Changing a nanobody at its interface with an HPt domain

The target is an HPt domain-containing protein from Harpellales: MQDSEILDHNIFNQLVEMDDDEHVFLSQLILNYFKHAETTFDKIRYCINTGDLDQLSRLGHSLKGSSASIGLTRMKQACERLQVLGKYKEQVDSNMPDEYLIEAAKIELKATEIEYKRVEEMFIYFFENQ

The starting nanobody, numbered sequentially like the target, is: QVQLVESGGGLVQAGGSLRLSCAASGITFSDALMGWYRQAPGKERELVAGINIGSGKTYYADSVKGRFTISRDNAKNTVYLQMNSLKPEDTAVYYCAAFTAGGPQLFYWGQGTQVTVSS

A model of the two together, with the target as the first chain:
């Protein structure tokens, strides 16, 4: 039922309409997204281990933008939550201990990776039915 | 490194025309999907028109079909948006955008150019 919210079909179909019948450009774009996402997850894990909240926010913002551009609504929302955690002291409570924010980021990263897996499975299915 | 430079925005009366230009550098132009997004105050950005530079296939939002035409000049690495029969609801900041399949980023934005259509 809510699986239609994994992907905004209006955004994604705009890209499909401009691609060729074999989807060469789109398949290359999606593979690049996977590489970008997996690299970003590794960098976020590093930021969590080192306590670098500023870089966490920048990485969340970057993957949010890539996710939004191809219509991945839940990935966009998940990355936004990571971004907000990295900016939490600036935007919500400057006295929040970094320890609590880092623990929240660990939990949110796991949730983001679960959503990423759903996205990966969806695109594998899409390209297998071409 | 990547630059998308918009020009051609301005103030125009309803029923008038404007032509936007976007010069691209730092990408492989022939392999890009390029387009124009717009954002009116209080609204989300929307894709208005797009073109696959390699194939020439185009996309138009329903709200602009028949009034707007996207085109490309591969020799100048430039994409154009011809906007005819402009309406006050076309008032927005117009952003050139590019999707690339190669490199570290999927998607690039220009800085935007203001289009204002007065009644």
């Amino acid at each position: 039922m809510q699986d239609s919210e994994i992907l905004d079909h209006n955004i994604f179909n705009q890209l499909v309409e401009m691609d060729d019948d074999e989807h060469v450009f789109l398949s290359q774009l999606i593979l690049n997204y996977f590489k970008h996402a997996e690299t970003t997850f590794d960098k976020i894990r590093y930021c969590i281990n080192t306590g670098d909240l500023d870089q966490l926010s920048r990485l969340g913002h970057s993957l949010k933008g890539s996710s939004a551009s191809i219509g991945l609504t839940r990935m966009k929302q998940a990355c936004e939550r990571l971004q907000v955690l990295g900016k939490y002291k600036e935007q919500v409570d400057s006295n929040m201990p970094d320890e609590y924010l880092i623990e929240a980021a660990k939990i949110e990263l796991k949730a983001t990776e679960i959503e990423y897996k759903r996205v990966e499975e969806m695109f594998i299915y899409f390209f297998e039915n071409q | 490194q990547v630059q998308l430079v918009e020009s051609g925005g301005g103030l125009v009366q309803a029923g008038g025309s404007l032509r936007l230009s976007c010069a691209a550098s730092g990408i492989t132009f022939s392999d890009a999907l390029m387009g124009w997004y717009r954002q009116a105050p209080g609204k989300e950005r929307e894709l208005v028109a797009g073109i696959n530079i390699g194939s020439g296939k185009t996309y138009y939002a329903d709200s602009v079909k028949g009034r707007f035409t996207i085109s490309r000049d591969n020799a100048k690495n430039t994409v154009y948006l011809q906007m005819n029969s402009l309406k006050p609801e076309d008032t927005a900041v117009y952003y050139c955008a590019a999707f690339t399949a190669g490199g570290p980023q999927l998607f690039y934005w220009g800085q935007g150019t203001q289009v204002t259509v007065s009644s």

All structures and binding outcomes here are computed predictions, not measurements.

Trial 1 makes K57N in CDR2, with no predicted consequence for complex formation. Like lysine, the shorter asparagine rests against the target's Met18, but it loses the hydrogen bond to the backbone of target Asp19. That bond appears dispensable. Lys57 stays.

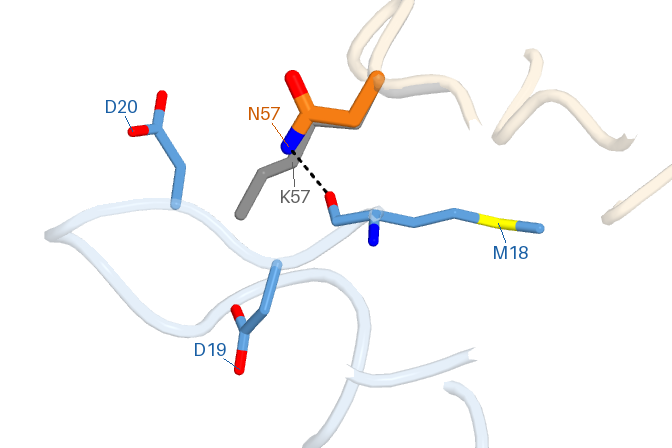
K57N near target Met18, Asp19 and Asp20, with the old binder laid onto the new pose (old side chain gray, new orange, target blue). Only one of the repeated predictions is pictured each time, with dashes for its possible hydrogen bonds; some don't hold up in repeat predictions, and the text doesn't count them.

Trial 2 tries N52K in CDR2, and predicted binding is sharply down. The binder's Asn52 hydrogen-bonds to the backbone of target Met18, whereas the lysine variant yields no reliable complex. A long, charged side chain probably fits poorly where a compact amide meets the backbone. Asn52 is kept.

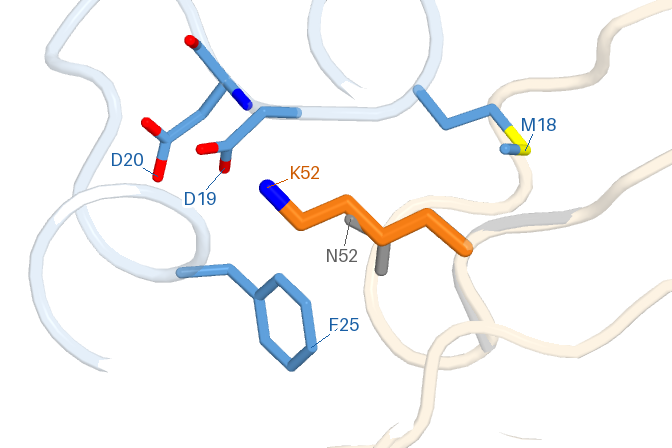
N52K laid onto the earlier pose, near target Met18, Asp19, Asp20 and Phe25.

Trial 3 combines T58G in CDR2 with A101S and L106T in CDR3, and the set is predicted to be beneficial. Binder Gly58 only grazes the target, and Ser101 lies against target Gln28 as alanine did. Threonine at 106 retains leucine's contacts with target Leu29, Asn32 and Tyr33, while its hydroxyl allows a hydrogen bond to Ser66. The binder's Phe99 also reaches target Ile70, and its Thr100 backbone bonds to target Asn32. CDR3 may be better seated, though no single change can take the credit. This becomes the working design.

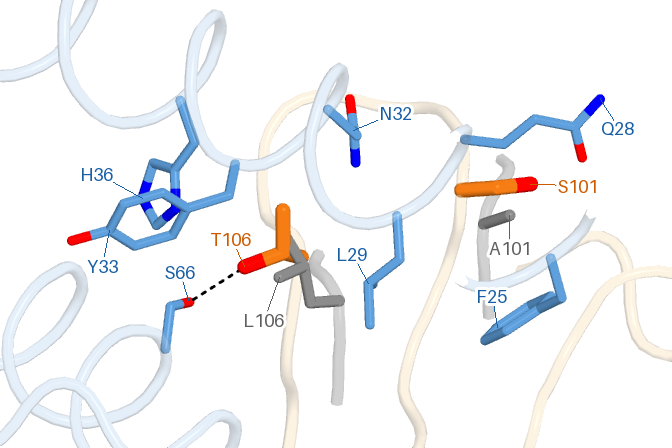
L106T and A101S with target residues including Gln28, Asn32, Tyr33 and Ser66.

For trial 4, D31Y in CDR1, the computed verdict is strongly unfavorable. Both aspartate and tyrosine merely brush target Phe25, and binder Lys57 gains a hydrogen bond to the backbone of target Glu17. These contacts do not explain the drop. Asp31 remains.

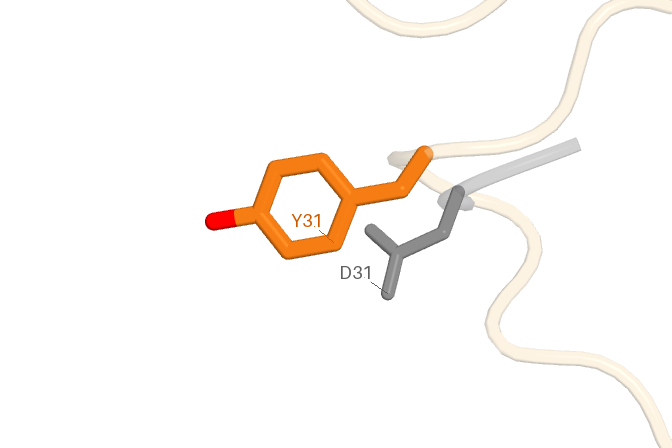
D31Y, with no target residue close enough to be drawn.

Trial 5 brings G58S in CDR2 together with T100I and G103H in CDR3, and the combination badly hurts predicted binding. Previously, the binder's Thr100 backbone bonded to target Asn32 and both glycines sat at the fringe; now no trustworthy pose emerges. Replacing glycines may restrict backbone shapes the binder needs, but the cause is not isolated. All three are discarded.

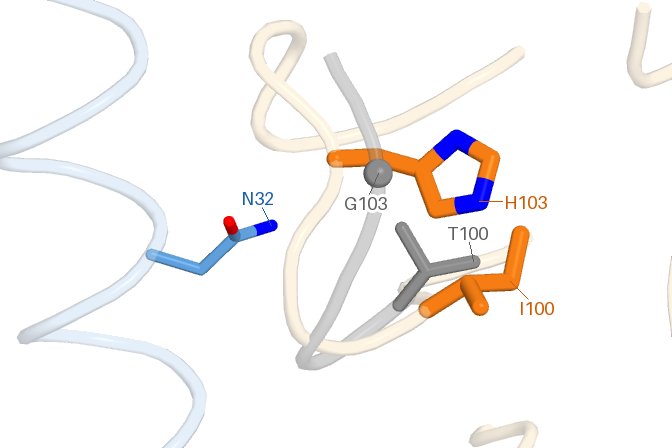
T100I and G103H laid onto the earlier pose, beside target Asn32.

In trial 6, S101A shifts predicted binding favorably when placed in the working design. Restoring this CDR3 alanine preserves the contact with target Gln28, so a plain methyl group may suit the spot better than a hydroxyl. The earlier gain therefore probably came from T58G, L106T or both. Ala101 is carried forward.

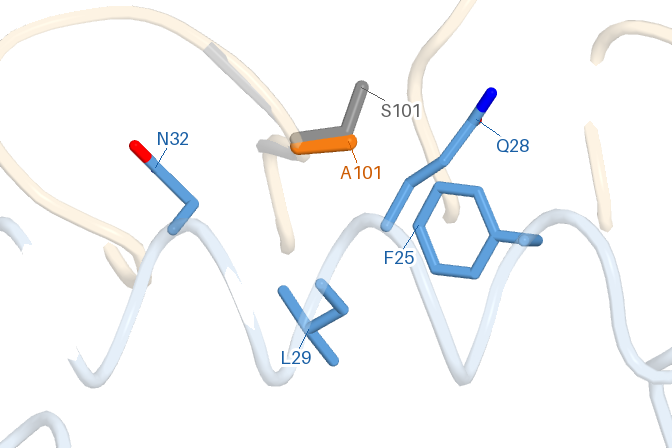
S101A among target Phe25, Gln28, Leu29 and Asn32.

Trial 7 introduces T106P in CDR3, and the predicted consequence is a gain. Proline gives up threonine's contact with target Leu29 and its hydrogen bond to Ser66, and instead nestles against Asn32, Tyr33, His36 and Ser66. Binder Gln105 also loses a hydrogen bond to target Ser62. The ring's fit, and perhaps a stiffer loop, seem to outweigh the lost bonds. Pro106 joins the working design.

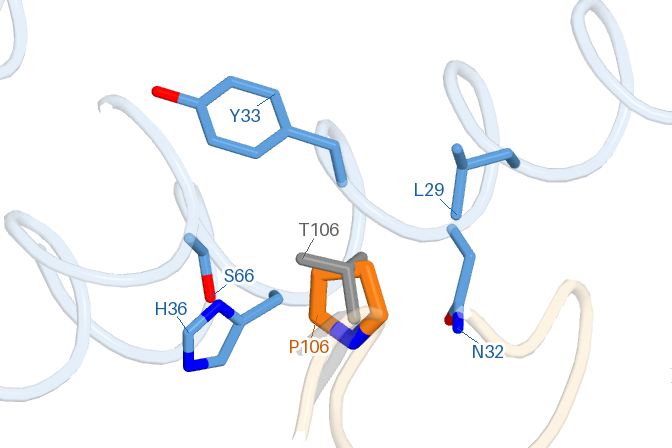
T106P with target Leu29, Asn32, Tyr33, His36 and Ser66.

With F99M in CDR3, trial 8 sends predicted binding down. Phenylalanine spans target Leu15, Phe25, Leu29 and Ser69, while methionine holds only Leu15 and Phe25. Binder Phe107 picks up target Leu29 and Ile70, but binder Pro106 loses target Ser66. A broad ring likely covers this largely nonpolar helical surface better than a flexible chain. Phe99 stays.

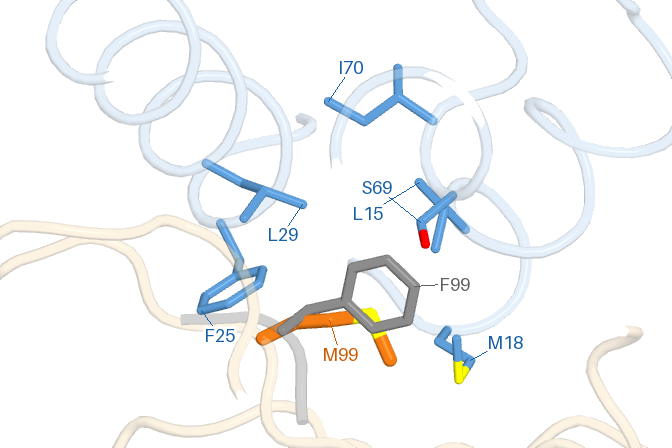
F99M with target Leu15, Met18, Phe25, Leu29, Ser69 and Ile70.

Trial 9 groups I51T and I53S in CDR2 with P104A in CDR3, and the result is modelled as highly detrimental. None of these positions does more than graze the target, before or after. Binder Lys57 leaves target Met18 and forms a salt bridge with Asp21, while binder Leu47 reaches Met18 and Gln105 regains its bond to target Ser62. The damage may be indirect, through weaker support for the loops. The set is dropped.

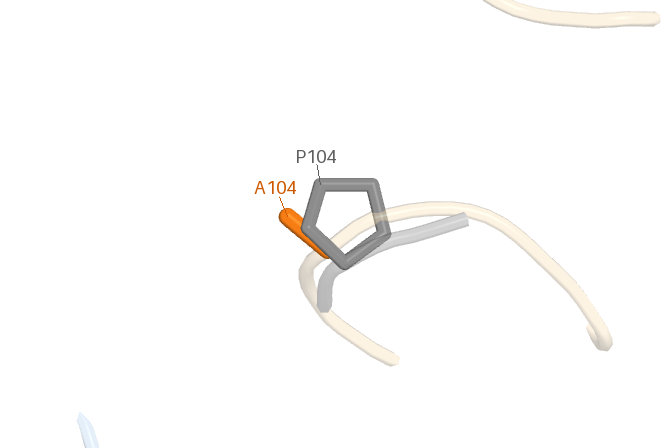
P104A, with no target residue near enough to be shown.

For trial 10, Q105N in CDR3, the predicted verdict is neutral. The glutamine's backbone hydrogen-bonds to target Asn32, whereas the asparagine bonds to target His36. One polar contact seems to stand in for the other. Gln105 is retained.

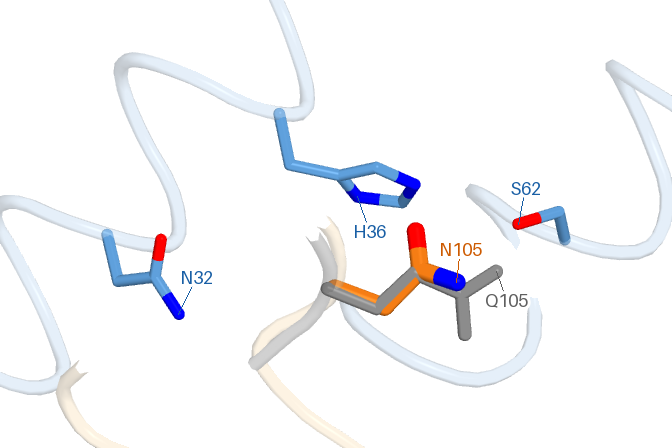
Q105N near target Asn32, His36 and Ser62.

Trial 11 applies G50T in CDR2 with F99L and P106L in CDR3, which together greatly hurt predicted binding. The variant has no dependable pose to inspect. It replaces the binder's Phe99 and Pro106 rings, which cover the target's helices, and adds bulk at the edge of target Met18. Any of these could contribute, and none is kept.

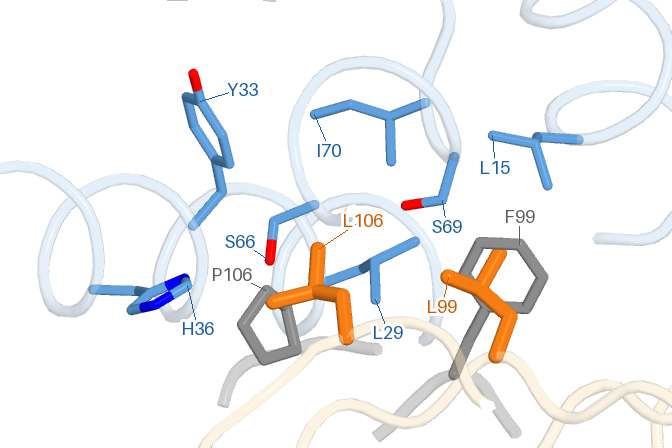
P106L and F99L with target residues including Leu15, Leu29, Tyr33 and Ser69.

In trial 12, S55R and Y59L in CDR2 plus P104E in CDR3 shift predicted binding steeply for the worse. Binder Arg55 reaches target Asp20, and Glu104 remains peripheral. Leucine at 59 still touches target Gln14 and Met18, but loses tyrosine's hydrogen bond to Gln14 and its contact with Glu17. Binder Lys57, Ala101 and Gly102 also shed contacts. Losing the tyrosine is a plausible cause, though unproven. The working design stands.

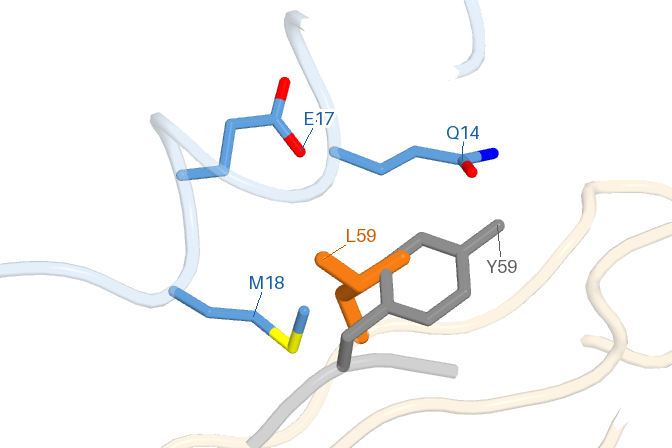
Y59L beside target Gln14, Glu17 and Met18.

Trial 13 makes T100V in CDR3, and the predicted consequence is no real difference. Valine has threonine's branched shape and keeps the backbone hydrogen bond to target Asn32, although binder Ala101 slips off target Phe25. The hydroxyl seems unnecessary. Thr100 stays.

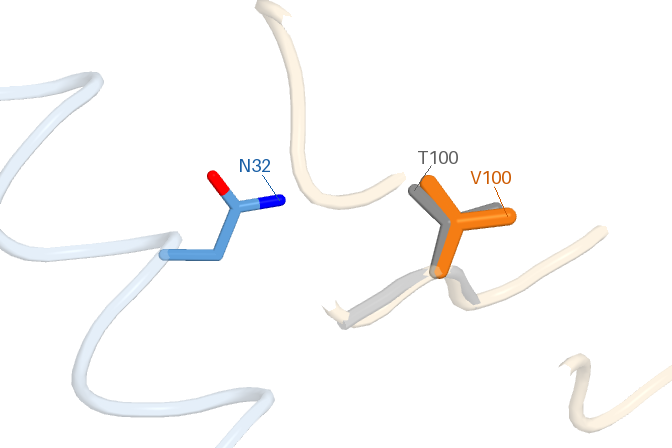
T100V next to target Asn32.

With I51S in CDR2, trial 14 brings predicted binding down. Isoleucine hardly touches target Met18, and serine has no lasting contact. Binder Lys57 loses its hold on target Met18 and Asp19, while binder Ile53 meets target Phe25. The isoleucine usually faces a nanobody's core, so a small polar replacement may unsettle the loop. Ile51 is kept.

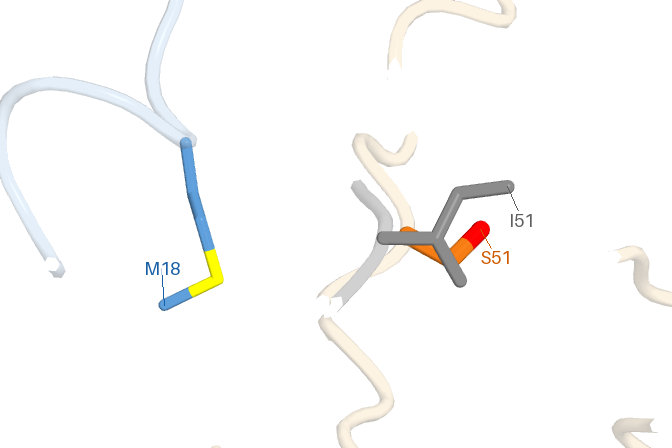
I51S near target Met18.

Trial 15 joins D31E in CDR1 to P104S and P106L in CDR3, and the trio is predicted to be very detrimental. Binder positions 31 and 104 contribute little contact either way. Leucine at 106 gains target Leu29 but loses His36. The backbones of binder Thr100 and Gly102 no longer bond to target Asn32, and binder Lys57 leaves target Met18. Removing both prolines may loosen CDR3. Nothing is carried forward.

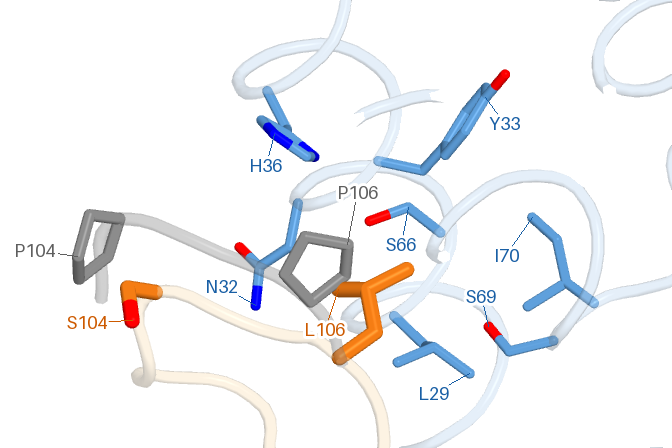
P106L and P104S with target residues including Leu29, Asn32, Tyr33 and His36.

For trial 16, G102S in CDR3, the computed verdict is neutral. Serine preserves glycine's hydrogen bond to target Asn32. The bond uses the binder's backbone, which probably explains why a small side chain is tolerated. Gly102 remains.

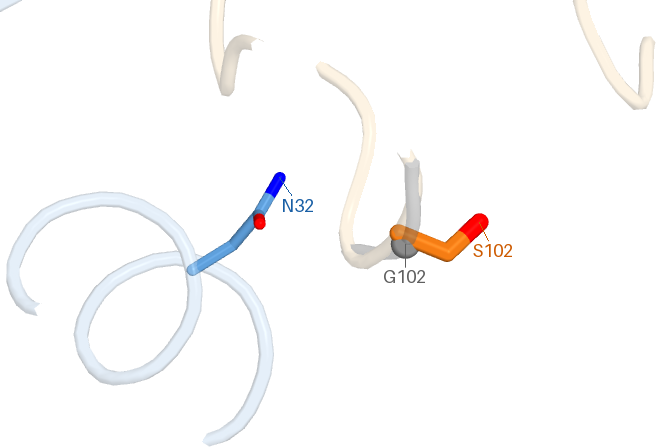
G102S beside target Asn32.

Trial 17 combines G58T in CDR2 with F99H and P106L in CDR3, and they severely hurt predicted binding. Binder position 58 stays marginal. Histidine keeps phenylalanine's contacts and adds a hydrogen bond to the backbone of target Ser69, while leucine trades target His36 for Leu29 and Ile70. However, the backbone bonds from binder Gly102 and Gln105 to target Asn32 disappear. That loss, or a polar ring on a greasy patch, could outweigh the additions. The set is rejected.

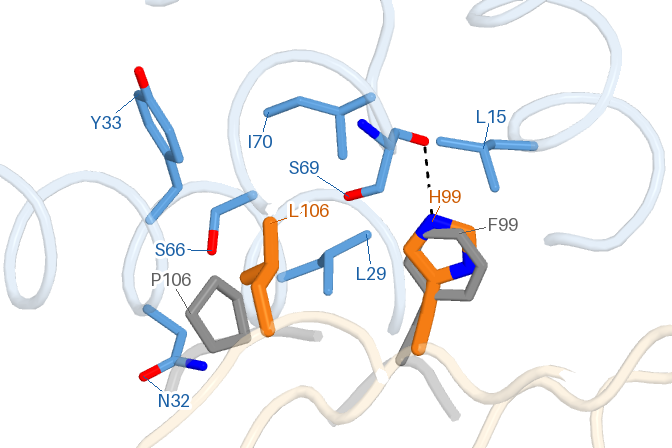
P106L and F99H with target residues including Leu15, Leu29, Asn32 and Ser69.

In trial 18, L33Y in CDR1, G50A in CDR2 and A101T in CDR3 shift predicted binding far downward. The binder also moves on the target. Its Tyr33 keeps target Phe25 but loses Met18, which binder Ala50 now touches, and its Thr101 no longer sits firmly on target Phe25 and Gln28. Binder Asn52 and Tyr59 lose their hydrogen bonds, Lys57 leaves target Met18, and framework Glu44 approaches the like-charged target Asp8. The combined bulk may push the binder out of place. These changes are left behind.

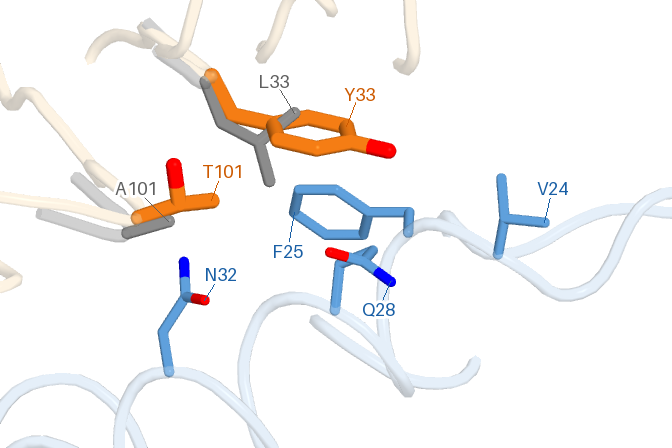
A101T and L33Y near target Val24, Phe25, Gln28 and Asn32, with the old binder laid onto the new pose.

The best design overall comes from trial 7. It differs from the start by T58G and L106P, has a confidently modelled interface, and is predicted to bind far better: QVQLVESGGGLVQAGGSLRLSCAASGITFSDALMGWYRQAPGKERELVAGINIGSGKGYYADSVKGRFTISRDNAKNTVYLQMNSLKPEDTAVYYCAAFTAGGPQPFYWGQGTQVTVSS

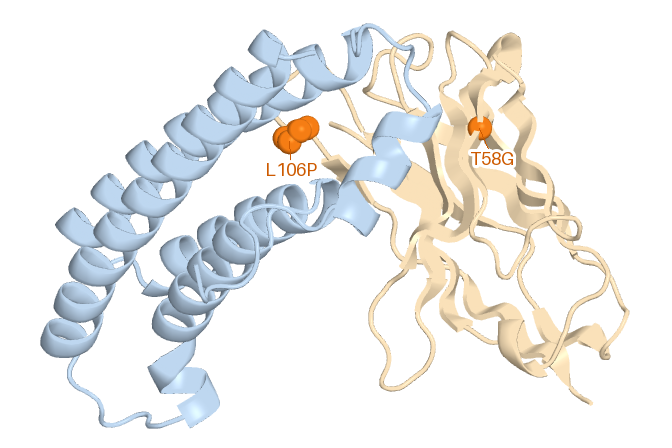
The whole final complex, with the target pale blue, the binder pale orange and the changed positions as orange spheres.

Against this target, the predictions favor nonpolar packing framed by well-placed hydrogen bonds. Around target Met18, the favored binder has leucine at 33, a compact asparagine at 52 to meet the backbone, and tyrosine at 59 to bond with target Gln14, which framework Leu47 also touches. Binder position 57 accepts lysine or asparagine. Across the target's helices, the predictions prefer phenylalanine at binder position 99 over Leu15, Phe25, Leu29 and Ser69, a small alanine at 101 against Phe25 and Gln28, and proline at 106 against Tyr33 and His36. Binder Phe107 adds contact with target Ser69. Positions 100, 102 and 105 address target Asn32 through the CDR3 backbone and tolerate the conservative changes tried.

The predictions disfavor lysine at binder position 52, methionine at 99, serine at 51 and tyrosine at 31, the last two despite barely meeting the target. They also argue for caution with combinations that add bulk around target Met18 or remove the CDR3 prolines, even when new contacts appear.